User: How does this 64-residue minibinder sit on its target, a PglD N-terminal domain-containing protein from Alteromonadaceae?

Target: MINKLIIIGASGHGKVAADCAQASRRFSDIHFLDQAYPQQKHNAHWEVVGHADDVANYIASDTLFFVAIGNNAIRARVSAELHALHCSFATLIHPSAQVSKHSEVGVGSLICANATVNIASKIGQGSIINTASSVDHDCEIGDFVHIAPGSHLAGNVTVDEQSFIGIGSAIIQGCIVGHHSVVGAGSTVLSNIAPHTVVAGSPAKKINNNN

Starting design: LSLYRVLARLVQSIAKQEVGSEEFDNKMRVLIRLLRDNPQLIEPIKEVAREYMTGEQYKFIENV

Predicted structure:
Amino acid sequence: MINKLIIIGASGHGKVAADCAQASRRFSDIHFLDQAYPQQKHNAHWEVVGHADDVANYIASDTLFFVAIGNNAIRARVSAELHALHCSFATLIHPSAQVSKHSEVGVGSLICANATVNIASKIGQGSIINTASSVDHDCEIGDFVHIAPGSHLAGNVTVDEQSFIGIGSAIIQGCIVGHHSVVGAGSTVLSNIAPHTVVAGSPAKKINNNN
Amino acid sequence: LSLYRVLARLVQSIAKQEVGSEEFDNKMRVLIRLLRDNPQLIEPIKEVAREYMTGEQYKFIENV
């Protein structure tokens, strides 16, 4: 039986999710729900079939849901609301991604094109391993984390919940990025990062709190 | 997502369906489950249902 997919969020990230889902060939239908409905009725060639508040109308045994919202905190909140409605989540893995069968990928996560998840790594729920990024061996990626395109994590790296690793960043082996933290684009992380912290640069240094 | 708004829209969708259809049965099952999970919303949602549902449809939730 092939499932239907309802994607919450008809933005650019929504197109990435829908394209990934379409490439996987796992779904008979791919549709969006978005707050801009009915003003927005399409996201690229995929249809926006309702408002986000219409979600319960689509709950069925053959239907999976995916939250395509880039902001980690908003994605976490919307995901919790869908869990409370007993929605079943899709985990989306692009066919070109290289995900070790000895790794774990949590429900509702997206592994984008040309991304790599190596042996013994764990990806939490609702996380984004974006285009051409890599998570090496024995990493621990928390819930609602975003590893932005072209970022590379060495072995035994931890990125705790709701943290954002900015585009093109590198993290050396064994570092811990505390929860709710931000690594700025193109950074080189050489030491642990406390929770609620914004770092940037090469080498990365604290530039702000992340409130 | 406002859970009240989500359930209110589900009620309106159910009201458009015929009792006995597959779509009616599925959506009503979802509604009843969500009301049982959220008792604080039972009476507000019954108020919406009284506005939109027929008596035949409403009987499915009158004792929730």
């Amino acid at each position: 039986m092939i499932n239907k997919l309802i994607i919450i969020g008809a933005s650019g990230h929504g197109k990435v999710a829908a394209d990934c889902a379409q490439a996987s060939r796992r779904f008979s239908d791919i549709h969006f729900l978005d707050q801009a409905y009915p003003q927005q009725k399409h996201n690229a060639h995929w249809e926006v079939v309702g408002h986000a508040d219409d979600v319960a109308n689509y709950i069925a045994s053959d239907t999976l849901f995916f939250v395509a919202i880039g902001n980690n905190a908003i994605r976490a909140r919307v995901s919790a609301e869908l869990h409370a409605l007993h929605c079943s989540f899709a985990t989306l893995i692009h066919p070109s991604a290289q995900v070790s069968k000895h790794s774990e990928v949590g429900v509702g996560s997206l592994i984008c094109a040309n991304a790599t998840v190596n042996i013994a790594s764990k990806i939490g729920q609702g996380s984004i391993i974006n285009t051409a990024s890599s998570v090496d061996h024995d990493c621990e990626i928390g819930d609602f984390v975003h590893i932005a395109p072209g970022s590379h994590l060495a072995g035994n790296v931890t990125v705790d919940e709701q943290s954002f690793i900015g585009i093109g960043s590198a993290i050396i082996q064994g570092c811990i990025v505390g929860h709710h933290s931000v690594v700025g684009a193109g950074s080189t992380v050489l030491s642990n990062i406390a929770p609620h912290t914004v770092v940037a640069g090469s080498p990365a240094k604290k530039i702000n709190n992340n409130n | 997502l406002s859970l009240y708004r989500v359930l209110a829209r589900l009620v309106q969708s159910i009201a458009k369906q015929e009792v006995g259809s597959e779509e009616f049965d599925n959506k009503m099952r979802v509604l009843i489950r969500l009301l049982r999970d959220n008792p604080q919303l039972i009476e507000p949602i019954k108020e919406v249902a009284r506005e939109y549902m027929t008596g035949e449809q409403y009987k499915f939730i009158e004792n929730v």

Reply: The structures and binding effects here are computed estimates, plausible but not measured. In the binder's first helix, Arg5 and Arg9 form salt bridges with target Asp53 and Asp54 respectively, while Val6 and Leu10 add nonpolar packing. Just before that helix, Leu1 rests against target Ala52 and Glu81. From the second helix, Asn26 and Val30 meet target Ile59, and Arg33, Leu34 and Asp37 gather around target Leu85 and His86. Each step is compared with the parent sequence, the best design so far.

User: If we swap in p.Arg9Asn/p.Arg33Thr, does the binder hold on any differently?

Reply: Yes, its predicted hold is far weaker. Asparagine lacks the charge and reach that pair binder Arg9 with target Asp54, and threonine is probably too short for Arg33's hydrogen bonds to target Leu85 and His86. The variant has no reliable placement, so both explanations are inferences.

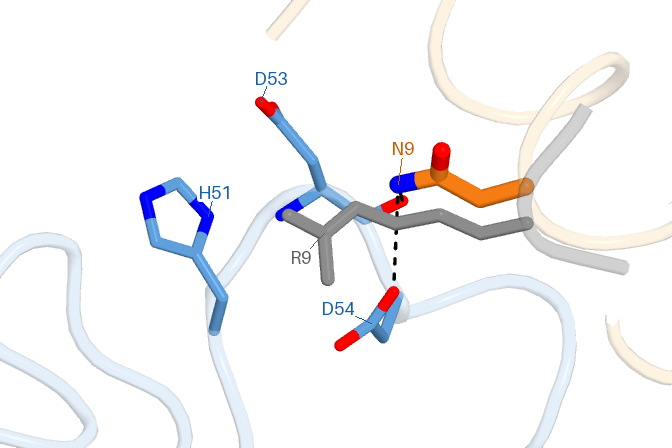
Binder p.Arg9Asn, with the old side chain gray, the new one orange, and target His51, Asp53 and Asp54 blue. Throughout, dashed lines are the polar contacts of just the one model drawn; only those that persist from model to model count as bonds in the text.

User: Does p.Leu1His/p.Ser13Leu reduce the binder's affinity?

Reply: Yes, predicted affinity falls sharply. Histidine brings polarity where binder Leu1 lies against target Ala52 and Glu81, and leucine adds bulk where Ser13 only grazes target Asn57. With the binding mode uncertain, either could be responsible.

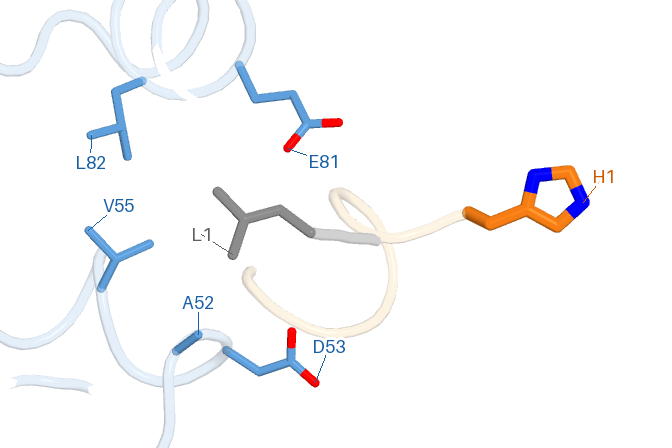
Binder p.Leu1His, overlaid on the parent's pose, near target Ala52, Glu81 and Leu82.

User: What does p.Arg9Asn/p.Leu10Ile do to affinity?

Reply: It lowers modelled affinity greatly. Binder position 9 again loses its charge, while isoleucine, branching closer to the backbone than Leu10, may fit less well against target Ala56. No trustworthy complex emerges to check this.

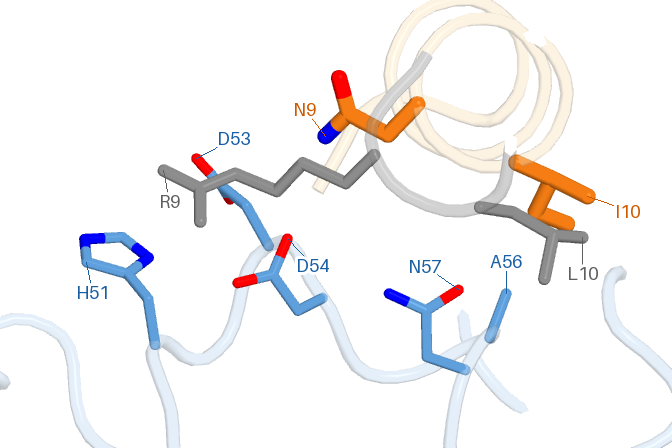
Binder p.Arg9Asn/p.Leu10Ile beside target Asp53, Asp54 and Ala56.

User: With p.Lys27Tyr/p.Asp37Ser, does the binder's grip change?

Reply: Yes, it is expected to loosen considerably. Binder Asp37 hydrogen-bonds to target His86, which the shorter serine may not reach. Tyrosine puts a bulky ring where flexible Lys27 brushes target Asn57. Where this variant would sit is unclear.

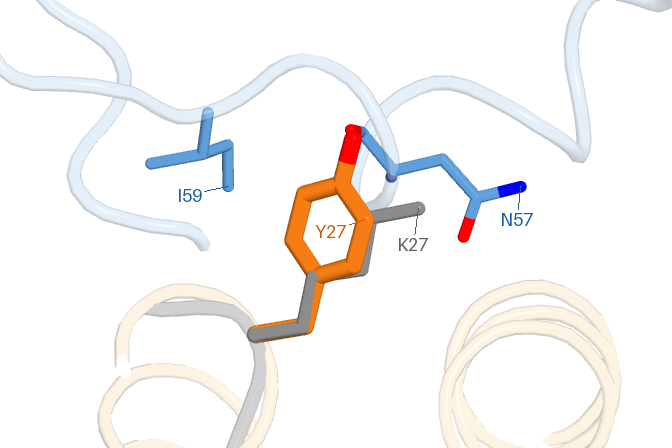
Binder p.Lys27Tyr, overlaid on the parent's pose, near target Asn57 and Ile59.

User: Does p.Arg9Ile/p.Asp37Leu weaken binding?

Reply: Yes, severely in the prediction. These hydrocarbon side chains can supply neither the salt bridge to target Asp54 nor the hydrogen bond to target His86. Losing polar links from both binder helices may be why no dependable arrangement appears.

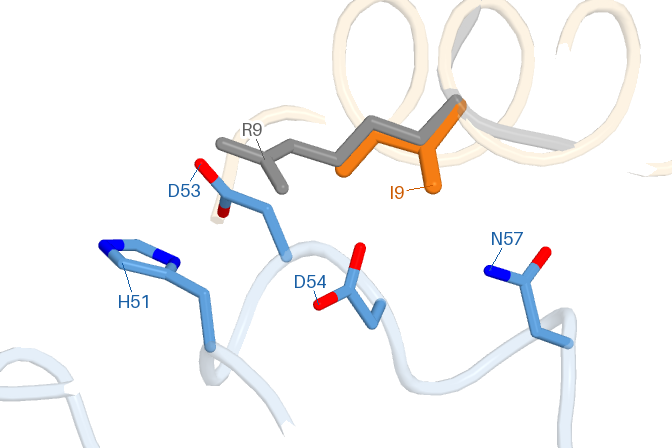
Binder p.Arg9Ile, overlaid on the parent's pose, near target His51, Asp53 and Asp54.

User: How does p.Leu1Ile/p.Val30Phe affect affinity?

Reply: It lowers predicted affinity. Binder Ile1 touches target Ala52, Val55 and Val78 but gives up Glu81, and Phe30 meets target Ile59 as valine does. Binder Leu3 gains a backbone hydrogen bond to target Glu81 and contact with Leu85. However, binder Asn26 and Arg33 lose their hydrogen bonds to the target backbone, perhaps because the larger ring displaces the second helix.

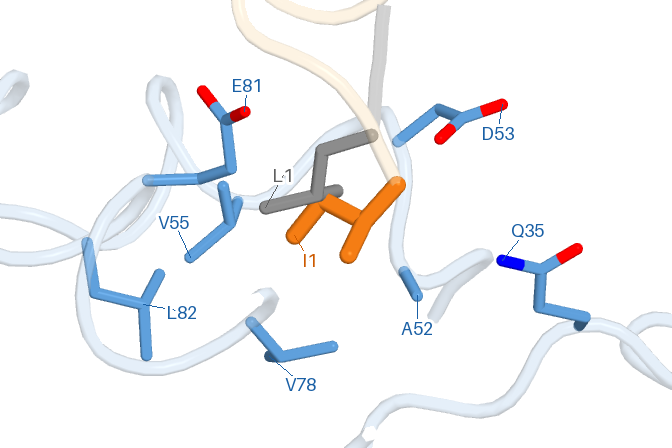
Binder p.Leu1Ile among target Ala52, Val55, Val78 and Glu81.

User: If we swap in p.Arg9Asn/p.Asn26Leu, is the hold any different?

Reply: Yes, the computed hold is much poorer. Leucine's side chain cannot replace the hydrogen bond from binder Asn26 to the backbone of target Ile59, and Arg9's charge goes too. No convincing docking remains.

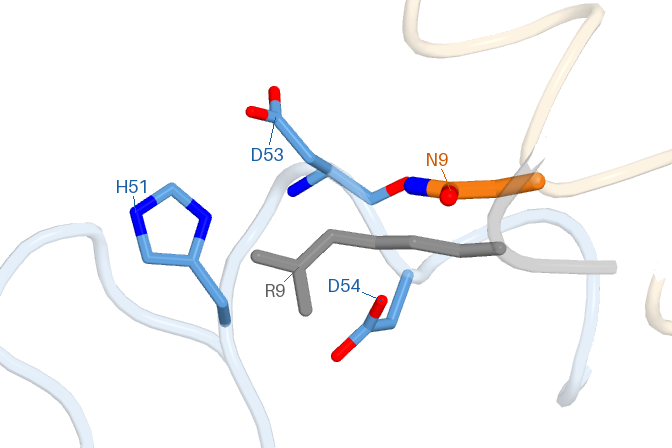
Binder p.Arg9Asn near target His51, Asp53 and Asp54.

User: Does p.Leu1Val/p.Arg9Pro reduce affinity?

Reply: Yes, by a wide predicted margin. Proline removes the binder's charge facing target Asp54 and, lacking a backbone amide hydrogen, may distort the first helix. Valine offers less reach than Leu1 toward target Ala52 and Glu81. The modelled complex is too uncertain to confirm either effect.

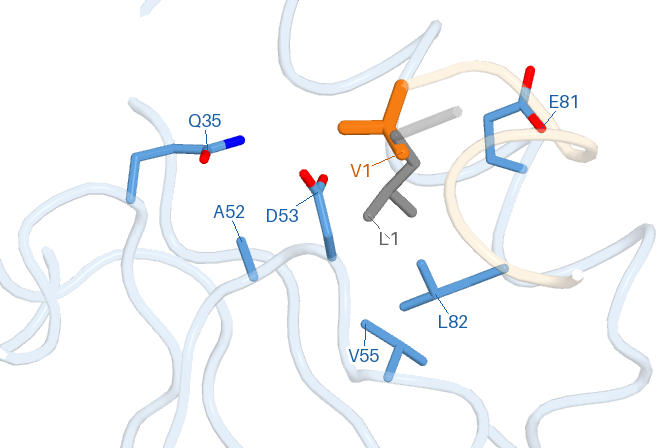
Binder p.Leu1Val near target Ala52, Val55 and Glu81.

User: What does p.Leu1Phe/p.Leu10Gln do to binding?

Reply: It weakens predicted binding substantially. Binder Phe1 lies against target Val55, Glu81 and Leu82, but without the backbone hydrogen bond to Glu81. Polar Gln10 only skims target Ala56 and Asn57, whereas leucine sits against Ala56. Together, these losses seem to outweigh the ring's new contacts.

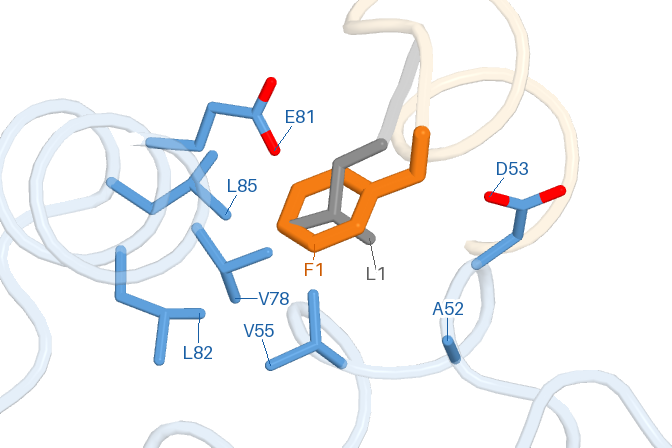
Binder p.Leu1Phe among target Val55, Glu81 and Leu82.

User: Does the binder hold on differently with p.Arg9Tyr/p.Leu10Phe?

Reply: Yes, it is modelled to hold far less well. Tyrosine cannot form the salt bridge to target Asp54, and phenylalanine may crowd target Ala56. Neighbouring rings could be too bulky for this face of the helix, though their placement is unresolved.

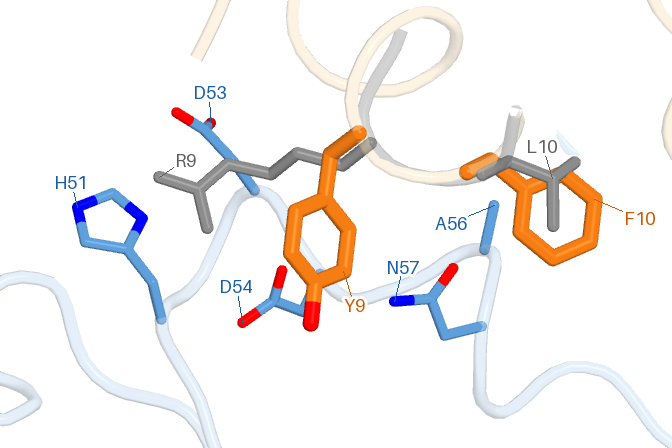
Binder p.Arg9Tyr/p.Leu10Phe, overlaid on the parent's pose, near target Asp54 and Ala56.

User: Does p.Arg9Lys/p.Asn26Ile lower affinity?

Reply: Yes, computed affinity drops steeply, with no settled binding mode. Lysine keeps the charge but lacks arginine's flat guanidinium group, which may suit target His51, Asp53 and Asp54. Isoleucine also removes the binder amide that bonds to target Ile59, so lysine cannot be blamed alone.

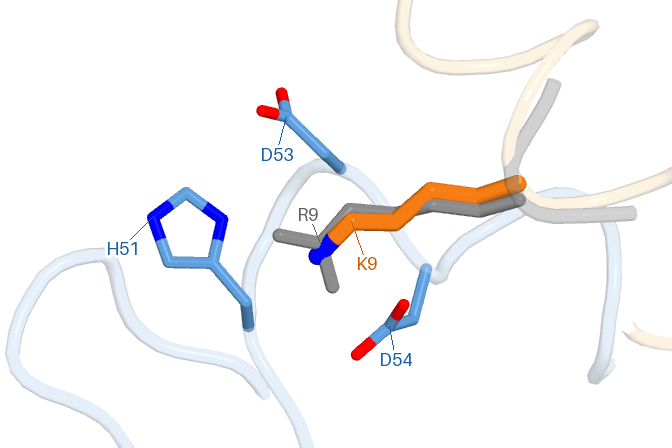
Binder p.Arg9Lys beside target His51, Asp53 and Asp54.

User: What is the effect of p.Arg9Lys/p.Arg33Asn?

Reply: A large fall in expected affinity. Asparagine may not span the distance that binder Arg33 covers to target Leu85 and His86, although the geometry is uncertain. Both lysine variants fare poorly, hinting that binder position 9 needs more than charge. The starting design remains the parent sequence.

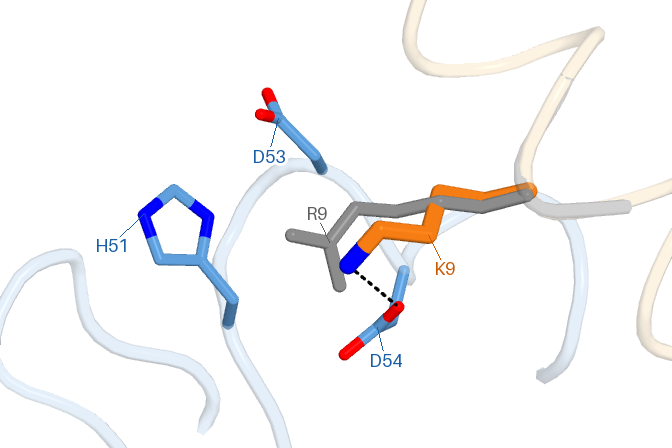
Binder p.Arg9Lys with target His51, Asp53 and Asp54.

User: If we swap in p.Leu1Met/p.Leu3Phe, does the hold change?

Reply: Yes, it is predicted to hold on far better. Binder Leu3 hardly reaches target Leu85, whereas Phe3 lies across Glu81, Ala84 and Leu85 on that target helix. Flexible Met1 keeps the backbone hydrogen bond to target Glu81 and trades Ala52 for Val55. Binder Arg5 loses its packing against target Asp53, though not the salt bridge, and Arg33 loses its hydrogen bond to target Leu85. Broader nonpolar burial plausibly outweighs those losses, but neither mutation is tested alone. Both enter the parent sequence.

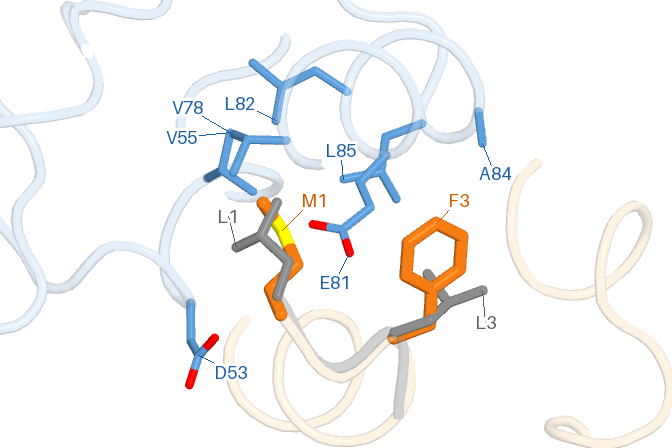
Binder p.Leu1Met/p.Leu3Phe among target Val55, Glu81, Ala84 and Leu85.

User: Does p.Val6Tyr/p.Ser13Asn reduce affinity?

Reply: Yes, the predicted loss is large. Binder Tyr6 keeps valine's contacts with target Asp53, Val55 and Leu85, leaves Ala56 and hydrogen-bonds to Glu81. Binder Asn13 settles against target Asn57. But binder Met1 loses its hold on target Val55 and Glu81, suggesting that tyrosine crowds it out. A new hydrogen bond need not repay a displaced neighbour.

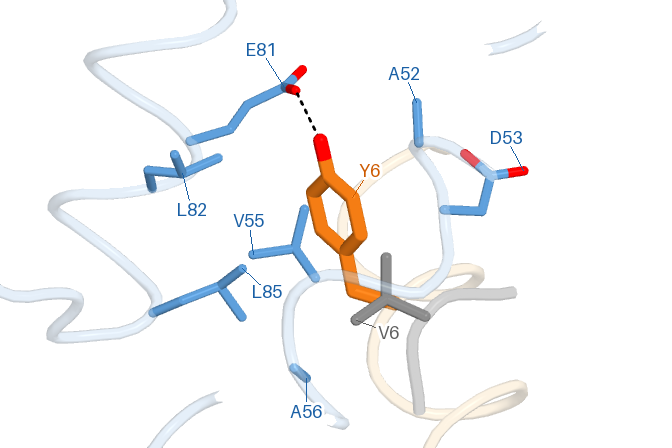
Binder p.Val6Tyr among target Asp53, Val55, Glu81 and Leu85.

User: What does p.Arg5Val/p.Leu10Ile do to affinity?

Reply: It cuts modelled affinity heavily, leaving no credible placement. Valine cannot maintain binder Arg5's salt bridge with target Asp53, and isoleucine reshapes the side chain facing target Ala56. Both newcomers are beta-branched, which may also destabilize the helix.

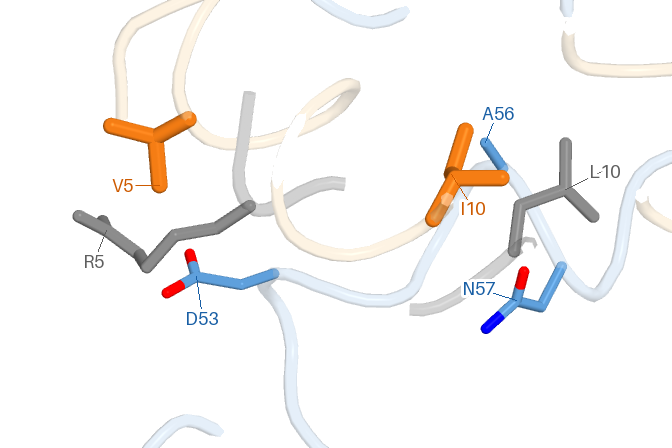
Binder p.Arg5Val/p.Leu10Ile near target Asp53, Ala56 and Asn57.

User: With p.Ser13Gly/p.Met53Leu, does the binder grip any differently?

Reply: Yes, its predicted grip improves. Binder Gly13, like serine, only grazes target Asn57, but its neighbours now engage that residue: Arg9 and Lys27 gain hydrogen bonds involving backbone atoms, and Leu10 gains packing. Binder Phe3 loses contact with target Glu81. Removing serine's side chain may allow a closer approach. Binder position 53, in a loop, makes no lasting target contact before or after, though an indirect contribution is possible. Both mutations join the parent sequence.

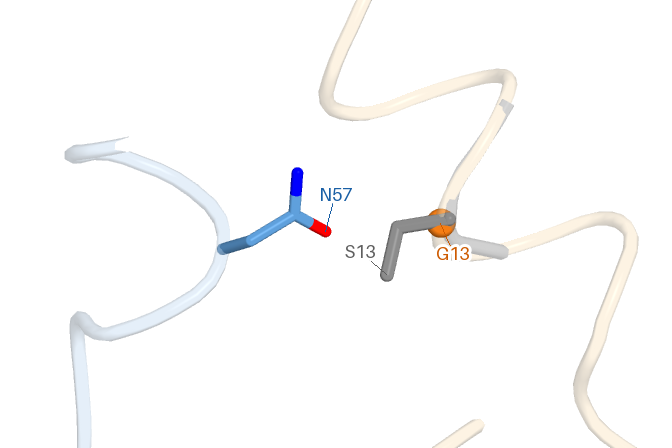
Binder p.Ser13Gly beside target Asn57.

User: Does p.Ser2Asn/p.Asn26His weaken binding?

Reply: Yes, predicted binding is weaker. Binder position 2 just brushes target Asp53 either way. His26 loses asparagine's hydrogen bond to the backbone of target Ile59 and finds no stable substitute. That seems the likelier cost, even though binder Arg33 regains its bond to target Leu85. The parent sequence stays unchanged.

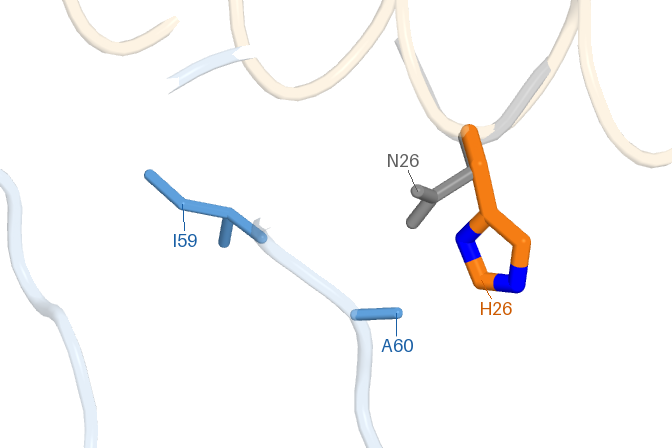
Binder p.Asn26His near target Ile59 and Ala60.

User: Which design ranks best overall?

Reply: The one carrying p.Leu1Met/p.Leu3Phe/p.Ser13Gly/p.Met53Leu, with a confidently modelled interface and far better predicted binding than the start.

Its sequence: MSFYRVLARLVQGIAKQEVGSEEFDNKMRVLIRLLRDNPQLIEPIKEVAREYLTGEQYKFIENV

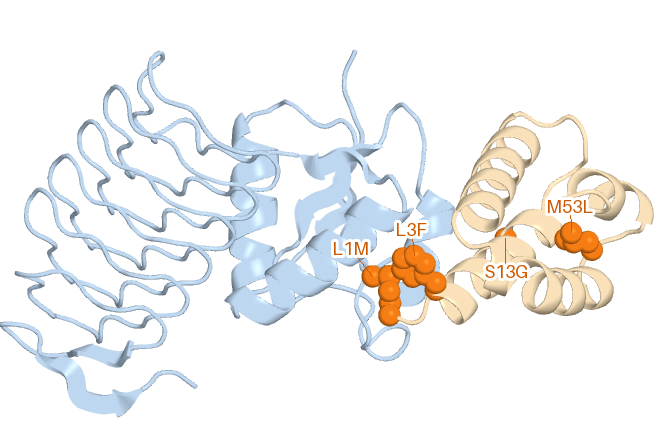
The whole final complex, target pale blue and binder pale orange, with side chains that differ from the start as orange spheres.

User: What does this target want from a binder?

Reply: The predictions favor nonpolar coverage around target Val55, Glu81, Ala84 and Leu85, supplied by binder Met1 paired with aromatic Phe3, a compact Val6, and Leu34. Binder Leu10 and Val30 extend that packing to target Ala56 and Ile59.

They also favor arginines at binder positions 5 and 9, facing target Asp53 and Asp54, binder Asn26 bonding to the backbone of target Ile59, and binder Arg33 and Asp37 beside target His86. Glycine at binder position 13 may give Arg9, Leu10 and Lys27 room to engage target Asn57.

They disfavor replacing binder Arg9, even with lysine, exchanging Leu10, putting a large ring at position 6, or removing the hydrogen-bonding groups of Asn26 and Asp37. Because every step changes two residues, each of these single-position preferences remains an inference.